The target is the bifunctional protein PyrR.

Target sequence: MKTILNGKQLSITIDRLCHQLIENHLQFEQTVLIGLQPRGIFLSDRIYNTLRKLLPDAKIQYGKLDITFYRDDFNKGKGLHVPNETSIEFSIENKKVILIDDVLYTGRTIRSALDAMLDFGRPASVELLTLIDRRFSRQLPIQPDYTGRTIDAFISQKVKVLWEERDGKDEVILVD

Starting minibinder: MSAASYILMVSFQFWKQTPKEVEEVEAIENPEERLKALKKVFKRFLKKQGLSNDPYLRKFLAEF

Structure prediction before any mutation:
Amino acid sequence: MKTILNGKQLSITIDRLCHQLIENHLQFEQTVLIGLQPRGIFLSDRIYNTLRKLLPDAKIQYGKLDITFYRDDFNKGKGLHVPNETSIEFSIENKKVILIDDVLYTGRTIRSALDAMLDFGRPASVELLTLIDRRFSRQLPIQPDYTGRTIDAFISQKVKVLWEERDGKDEVILVD
Amino acid sequence: MSAASYILMVSFQFWKQTPKEVEEVEAIENPEERLKALKKVFKRFLKKQGLSNDPYLRKFLAEF
């Protein structure tokens, strides 16, 4: 087990990502945030709350997207998929959408998110924010717009993102 | 539009228009072989779209 980001480093990284978003989106007047269920929403909650503190007068639209029925492995006979709740109470039509997930690995989650998102409208653009980018294992030709930390891990290793509200501490670890 | 956002849009068209080739790439277990196969299929798609010389896509593929 190796620590990639401890709790302090994770907090600083999230603050940096928020400032990068502000640099590009200012008051978020034409920009919406969408966190991906089930695990990306812990990151997107932190980003949203930090942005609200940094921009108290901005009306930032924030939603959560479940992709259970858009995953390409849905019908492969693996156990039951438990759907999560989608909560998008606004139009994404002609908006800049920031998709937020905690780990970018193969890119399958992002493909499913784009398919699911088109049920809610046609965005003007889509940007991708990830806390951890695991390069060189893609099944799809993509890269993030905003990256917390880039890692190159062996195929046998797993990245785990721990959150205080779920796991009792904020930490990013690499597990053999 | 950022370079990464543009690449994401092109990739969305790629997997929507070539679902069988994408599925075949996804079935490759070895990540190095999968990435090599992915680049080959994506380059073929870009050629069909007239995008072989797009500077953002060329830079992306060189680094990918």

All structures and outcomes described here come from computational prediction and assessment of the interface, not from measurement.

## Mutant 1: positions 1, 5 and 26

The starting binder, which serves as the reference, receives M1->I, S5->V and E26->M. M1 grazes the target's A124 and S125, S5 hydrogen-bonds to the backbone of its V126, and E26 forms a salt bridge with its R111 while resting against Q139. Together, the mutations are predicted to destabilize the complex greatly, and no reliable pose emerges. Valine cannot make the serine's side-chain hydrogen bond, which may contribute.

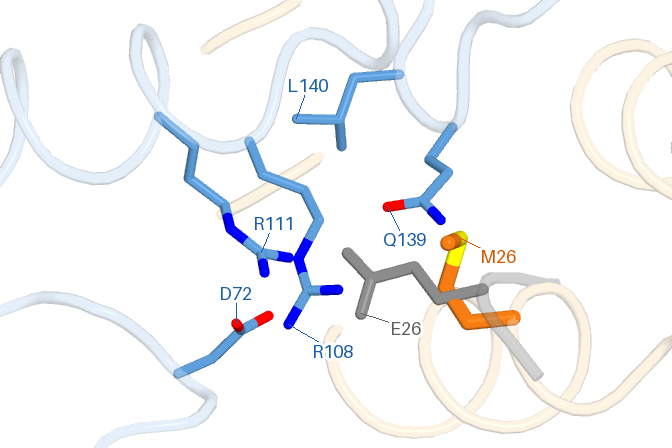
E26->M near target R108, R111 and Q139, with the mutant laid onto the earlier pose (old side chain gray, new one orange, target residues blue). Dashes in these pictures mark polar contacts in a single prediction; the text counts only contacts that most of the models share.

## Mutant 2: positions 15, 16 and 26

This mutant combines W15->M, K16->L and E26->L. W15 lies against the target's R111, L114 and L140, while K16 and E26 form salt bridges with its D115 and R111, respectively. The prediction is a destabilized complex. Both bridges disappear and M15 misses target L114, so lost charge pairing and thinner packing may share responsibility.

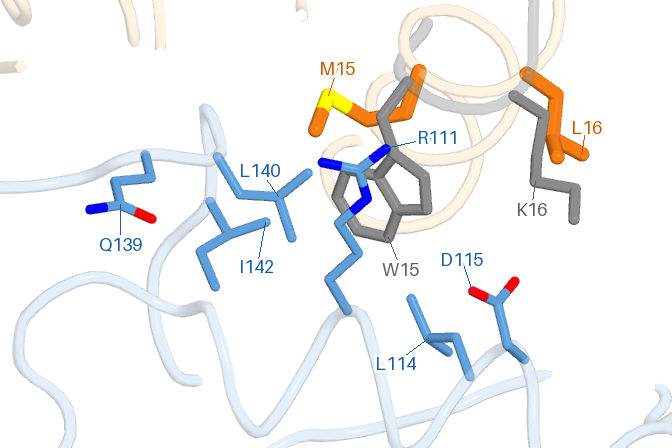
W15->M and K16->L beside target R111, L114, D115 and L140.

## Mutant 3: positions 12, 26 and 60

F12->Y and F60->Y accompany E26->R, which reverses the charge facing target R111. F12 contacts the target's L114 and L118, and F60 covers its P141, I142 and Q143. The set is predicted to destabilize the complex. Y12 gains a hydrogen bond to target D115, and Y60 one to the backbone of target I142. R26 pairs with target D72 but also approaches R108, where repulsion may offset these gains.

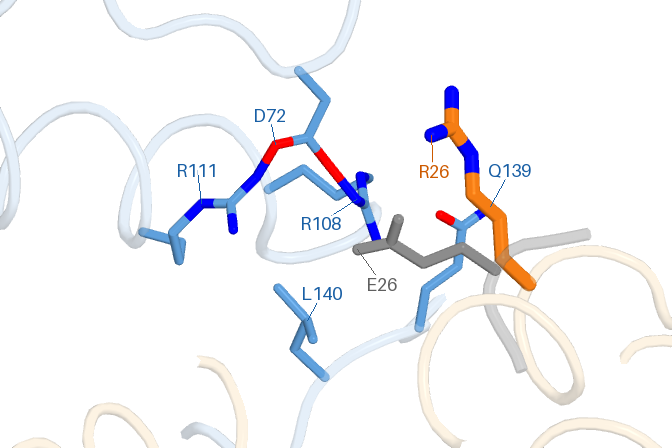
E26->R among target D72, R108, R111 and Q139.

## Mutant 4: positions 4, 29 and 38

The mutations are A4->K, E29->A and L38->Q. A4 meets the target's Q143 and D145, E29 brushes its I155, and L38, in the binder's third helix, lies along its R138–P141 loop. Destabilization is predicted. K4 keeps the same neighbors, and A29 has no lasting contact. Q38 hydrogen-bonds to the backbone of target Q139 but leaves R138 and P141, possibly a poor exchange for nonpolar packing.

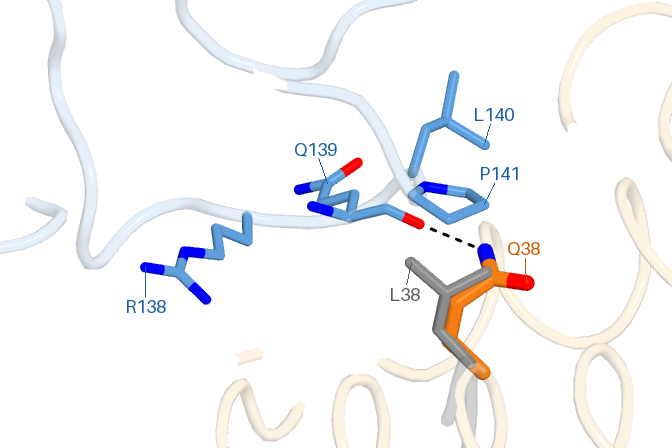
L38->Q beside target R138, Q139, L140 and P141.

## Mutant 5: position 35

L35->R replaces a third-helix leucine that rests on target F136. This mutation is predicted to stabilize the complex, and the mutant becomes the reference. R35 only skims the target's ring, so the contacts do not explain the gain.

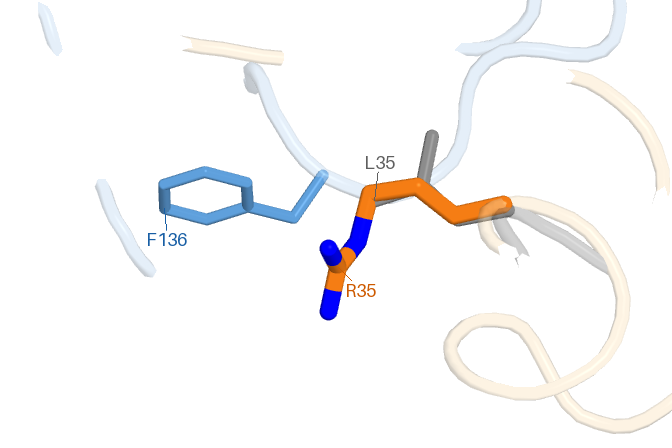
L35->R next to target F136.

## Mutant 6: position 38

L38->M puts a more flexible side chain where leucine lines the target's R138–P141 loop. Predicted stability is essentially unchanged, and the reference stands. M38 touches the loop only lightly, but binder W15 now reaches target I142 and binder F64 reaches target L140. Gains and losses appear to balance.

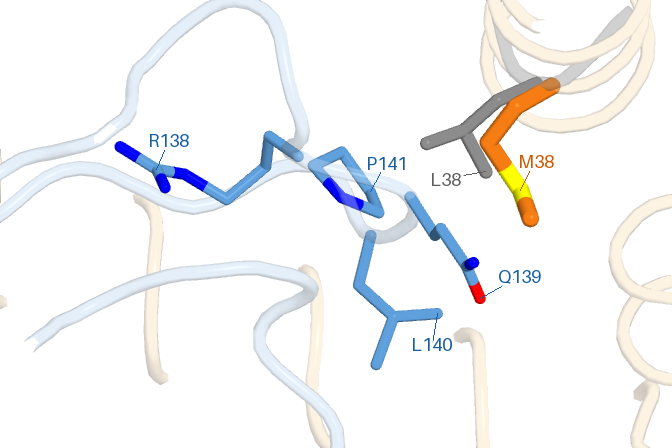
L38->M along target R138, Q139, L140 and P141.

## Mutant 7: positions 12, 15 and 19

Here F12->W and W15->F are joined by P19->G. F12 sits on the target's L114 and L118, W15 touches its R111, D115 and L140, and P19 has no stable partner. A large destabilization of the complex is predicted. W12 adds target M117 and a hydrogen bond to D115, while F15 trades target D115 for P141. These contacts hardly account for the loss, although glycine might loosen the binder's second helix.

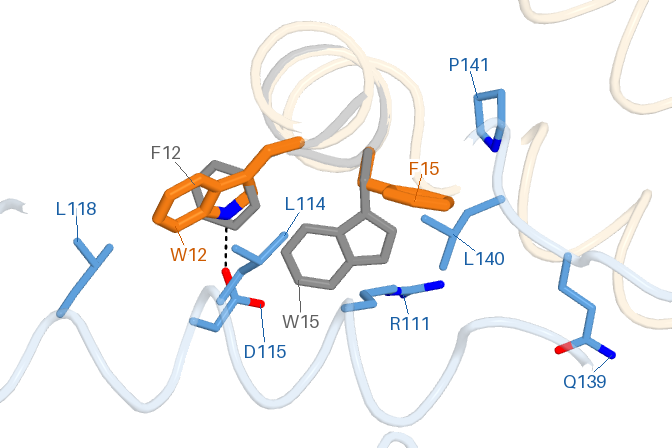
W15->F and F12->W near target R111, L114, D115, L118 and L140.

## Mutant 8: position 15

W15->F now appears alone, shrinking the ring that meets target R111, D115 and L140. It is predicted to destabilize the complex. F15 keeps the same partners, but in this background the smaller ring probably covers them less fully.

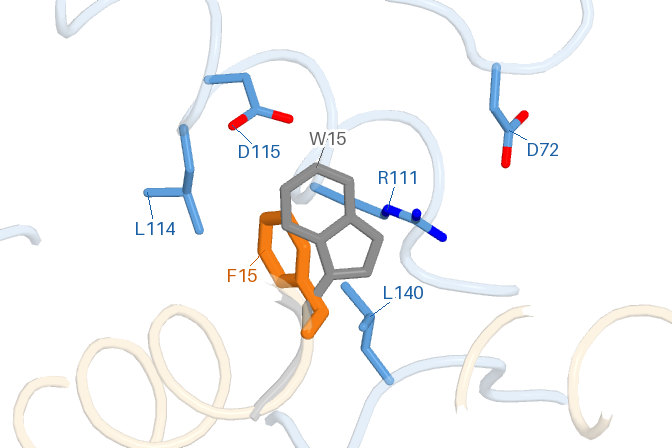
W15->F beside target R111, D115 and L140.

## Mutant 9: position 26

E26->L removes a glutamate that pairs with target R111 and touches Q139, but also lies near the target's acidic D72. The complex is predicted to be about as stable as before, so the reference is kept. L26 retains the contact with target Q139. Relief from repulsion may compensate for the lost salt bridge.

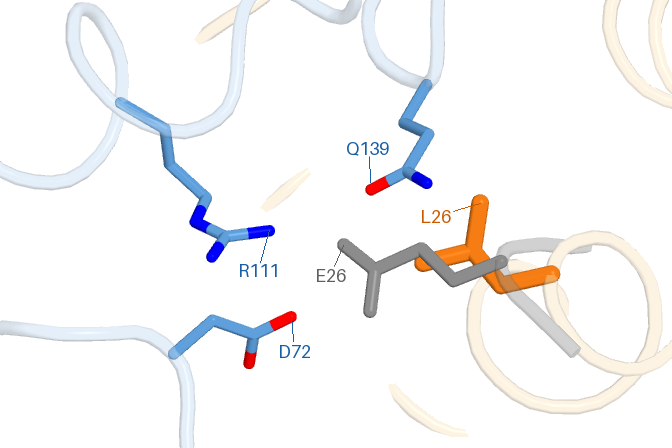
E26->L with target D72, R111 and Q139.

## Mutant 10: positions 12, 16 and 19

F12->W, K16->L and P19->G alter the ring on target L114 and L118, the lysine paired with target D115, and a proline with no regular target contact. This combination is predicted to destabilize the complex. W12 extends to target M117, but L16 cannot form the salt bridge. That loss or the flexibility of glycine could be responsible.

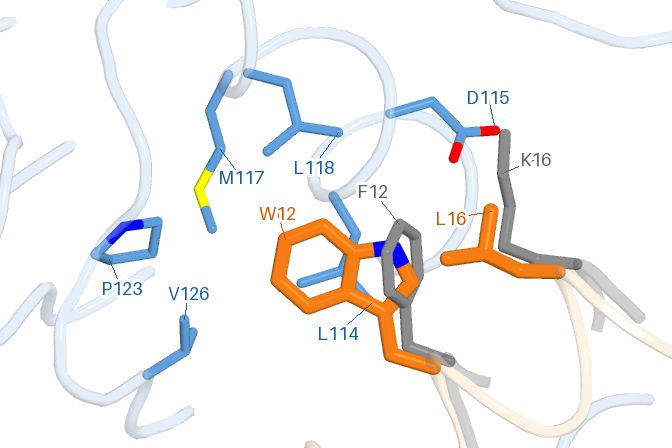
F12->W and K16->L near target L114, D115, M117 and L118.

## Mutant 11: positions 23, 26 and 38

E23->D is combined with E26->L and L38->M. E23 has no persistent target contact, E26 lies between the target's D72 and R111, and L38 lines its R138–P141 loop. The mutations are predicted to stabilize the complex greatly, and all three enter the reference.

D23 takes over the salt bridge to target R111. L26 settles against the target's R108, Q139 and L140, with a backbone hydrogen bond to R108, and M38 rests on its P141. Moving the charge pairing to position 23 plausibly frees position 26 for nonpolar packing. Since the other two mutations were individually neutral and E23->D is never tested alone, the gain belongs to the combination.

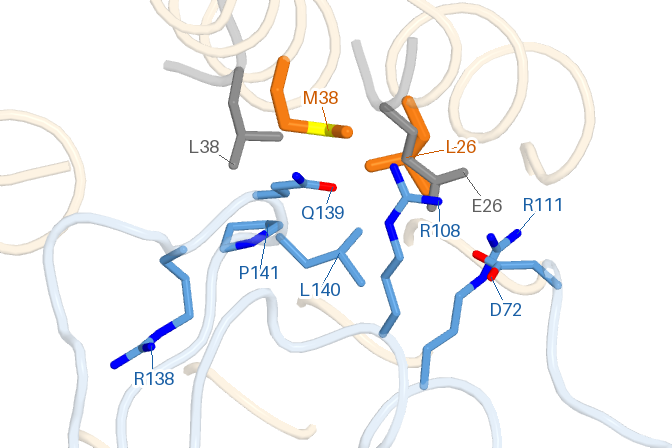
E26->L and L38->M near target R108, R111, Q139, L140 and P141.

## Mutant 12: positions 14, 26 and 42

The mutations F14->N, L26->W and F42->H affect two rings on target P141 and the leucine against target R108, Q139 and L140. A strongly destabilized complex is predicted, with the binder in a different pose. N14 loses contact, H42 shifts to the target's R138–L140 stretch, and W26 meets its Y105, S137, Q139 and I155. Uncovering the proline, adding bulk at position 26, or both may displace the binder.

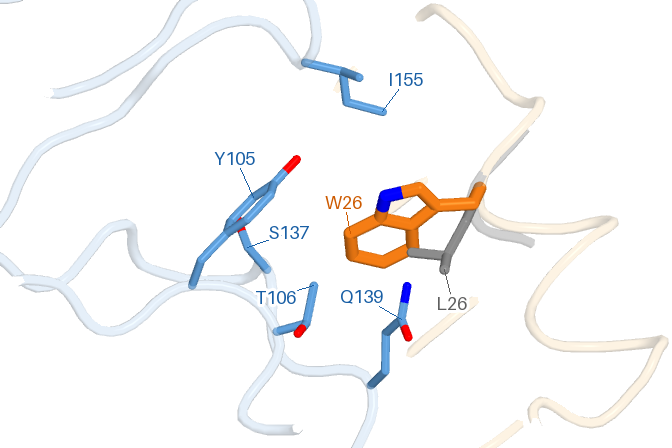
L26->W near target Y105, S137, Q139 and I155, with the earlier binder laid onto the new pose.

## Mutant 13: positions 11, 12 and 15

S11->A, F12->W and W15->F all fall in the binder's first helix. S11 touches target P141 and hydrogen-bonds to its backbone, F12 contacts target L114 and L118, and W15 spans target R111, L114, L140 and I142. The trio is predicted to stabilize the complex and is carried into the reference.

A11 stays on target P141 without the hydrogen bond, W12 adds target M117 and P123, and F15 adds P141. Broader nonpolar packing seems to outweigh the loss of that bond and of the bridge from binder K16 to target D115. The same aromatic pair fared poorly in mutant 7, so its value apparently depends on context, which here includes A11, P19 and the mutations of mutant 11.

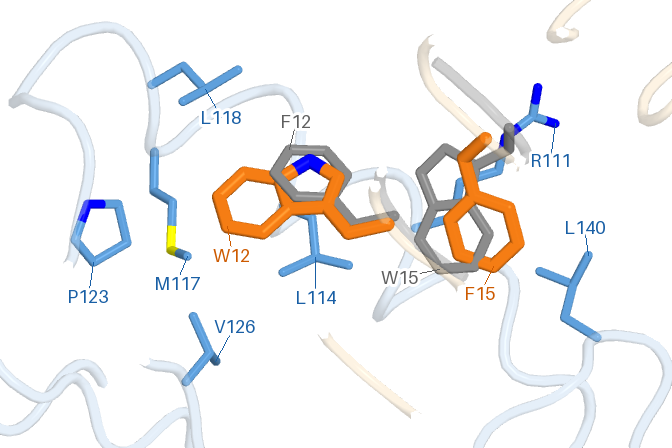
W15->F and F12->W against target R111, L114, M117, L118, P123 and L140.

## Mutant 14: positions 6, 11 and 12

This mutant carries Y6->K, A11->S and W12->Y. Y6 makes no sustained target contact, A11 touches target P141, and W12 covers target L114, M117, L118 and P123. The changes are predicted to destabilize the complex. K6 finds no partner, and S11 recovers its hydrogen bond, but Y12 misses target M117 and P123. Reduced coverage of this nonpolar patch is a plausible cause.

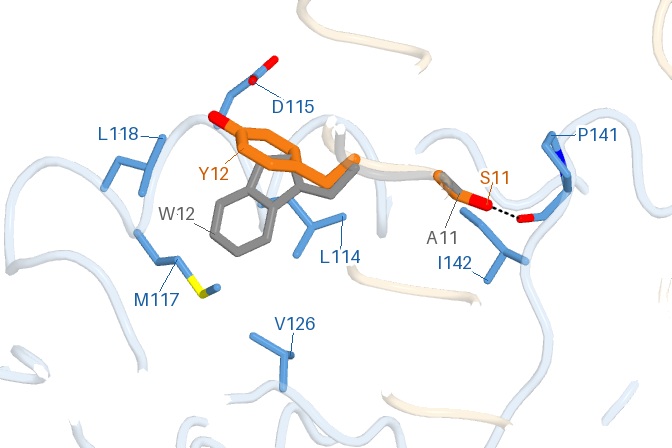
W12->Y and A11->S near target L114, M117, L118 and P141.

## Mutant 15: positions 9, 16 and 60

M9->F, K16->Y and F60->Y come together here. M9 lies on the target's S125 and V126, K16 now lacks a steady partner, and F60 covers the target's P141–Q143. Predicted stability falls. Y16 reaches target L118, but F9 loses contact, and Y60 exchanges packing on target I142 for a hydrogen bond to its backbone. The lost packing may outweigh the additions.

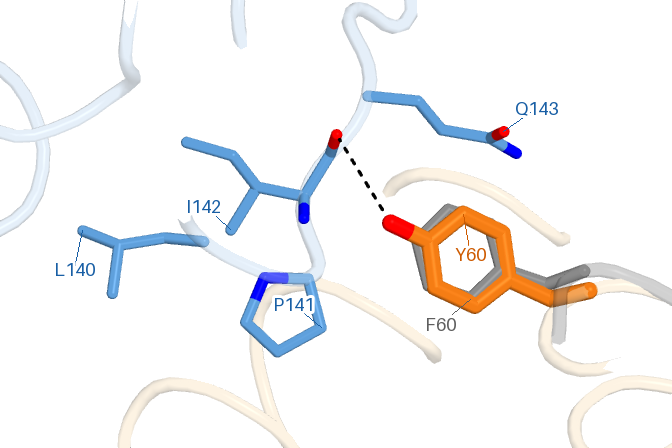
F60->Y beside target P141, I142 and Q143.

## Mutant 16: positions 8, 14 and 60

L8->V, F14->Q and F60->D change the residues that contact target V126 and I142, P141, and P141–Q143, respectively. They are predicted to destabilize the complex severely, and no dependable pose is found. Shortening the leucine while making both rings polar probably strips too much hydrophobic surface from the interface.

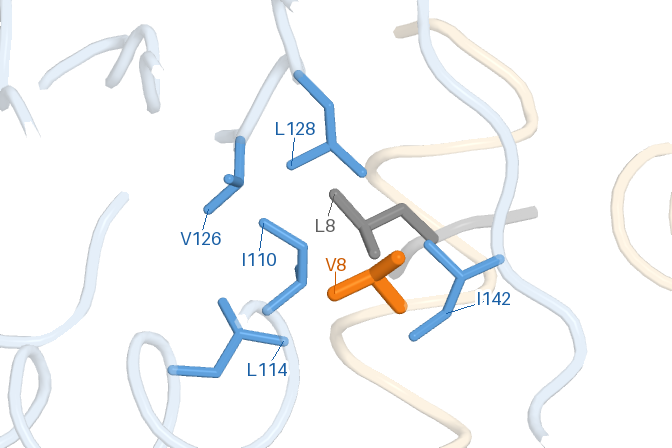
L8->V among target L114, V126, L128 and I142.

## What the predictions favor

The best design overall is mutant 13, predicted with a confident interface to form a far more stable complex than the starting binder. It carries S11->A, F12->W, W15->F, E23->D, E26->L, L35->R and L38->M.

Final sequence: MSAASYILMVAWQFFKQTPKEVDEVLAIENPEERRKAMKKVFKRFLKKQGLSNDPYLRKFLAEF

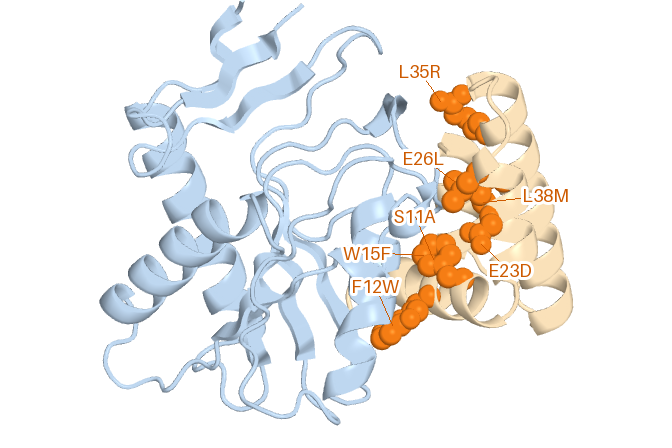
The whole final complex, with the target pale blue, the binder pale orange and side chains that differ from the start as orange spheres.

The predictions favor nonpolar cover over the target's L140–I142 loop, especially P141, supplied by binder A11, F14, F15, M38, F42, F60 and F64. Binder L8 and M9 extend this surface to target V126. Tryptophan at position 12 spans the target's L114, M117, L118 and P123, and phenylalanine suits position 15 only in the final context.

Around the target's arginines, the favored arrangement is aspartate at binder position 23 to pair with R111 and leucine at 26 to lie against R108. Binder S2 and S5 hydrogen-bond to target D145 and the V126 backbone, respectively. Arginine is preferred to leucine at 35, for unclear reasons.

The changes to avoid were tested only in combinations, so each remains tentative: polar replacements at binder positions 14, 38, 42 and 60, arginine or tryptophan at 26, valine at 5 or 8, and glycine at 19. In these predictions, a new hydrogen bond seldom makes up for lost nonpolar packing.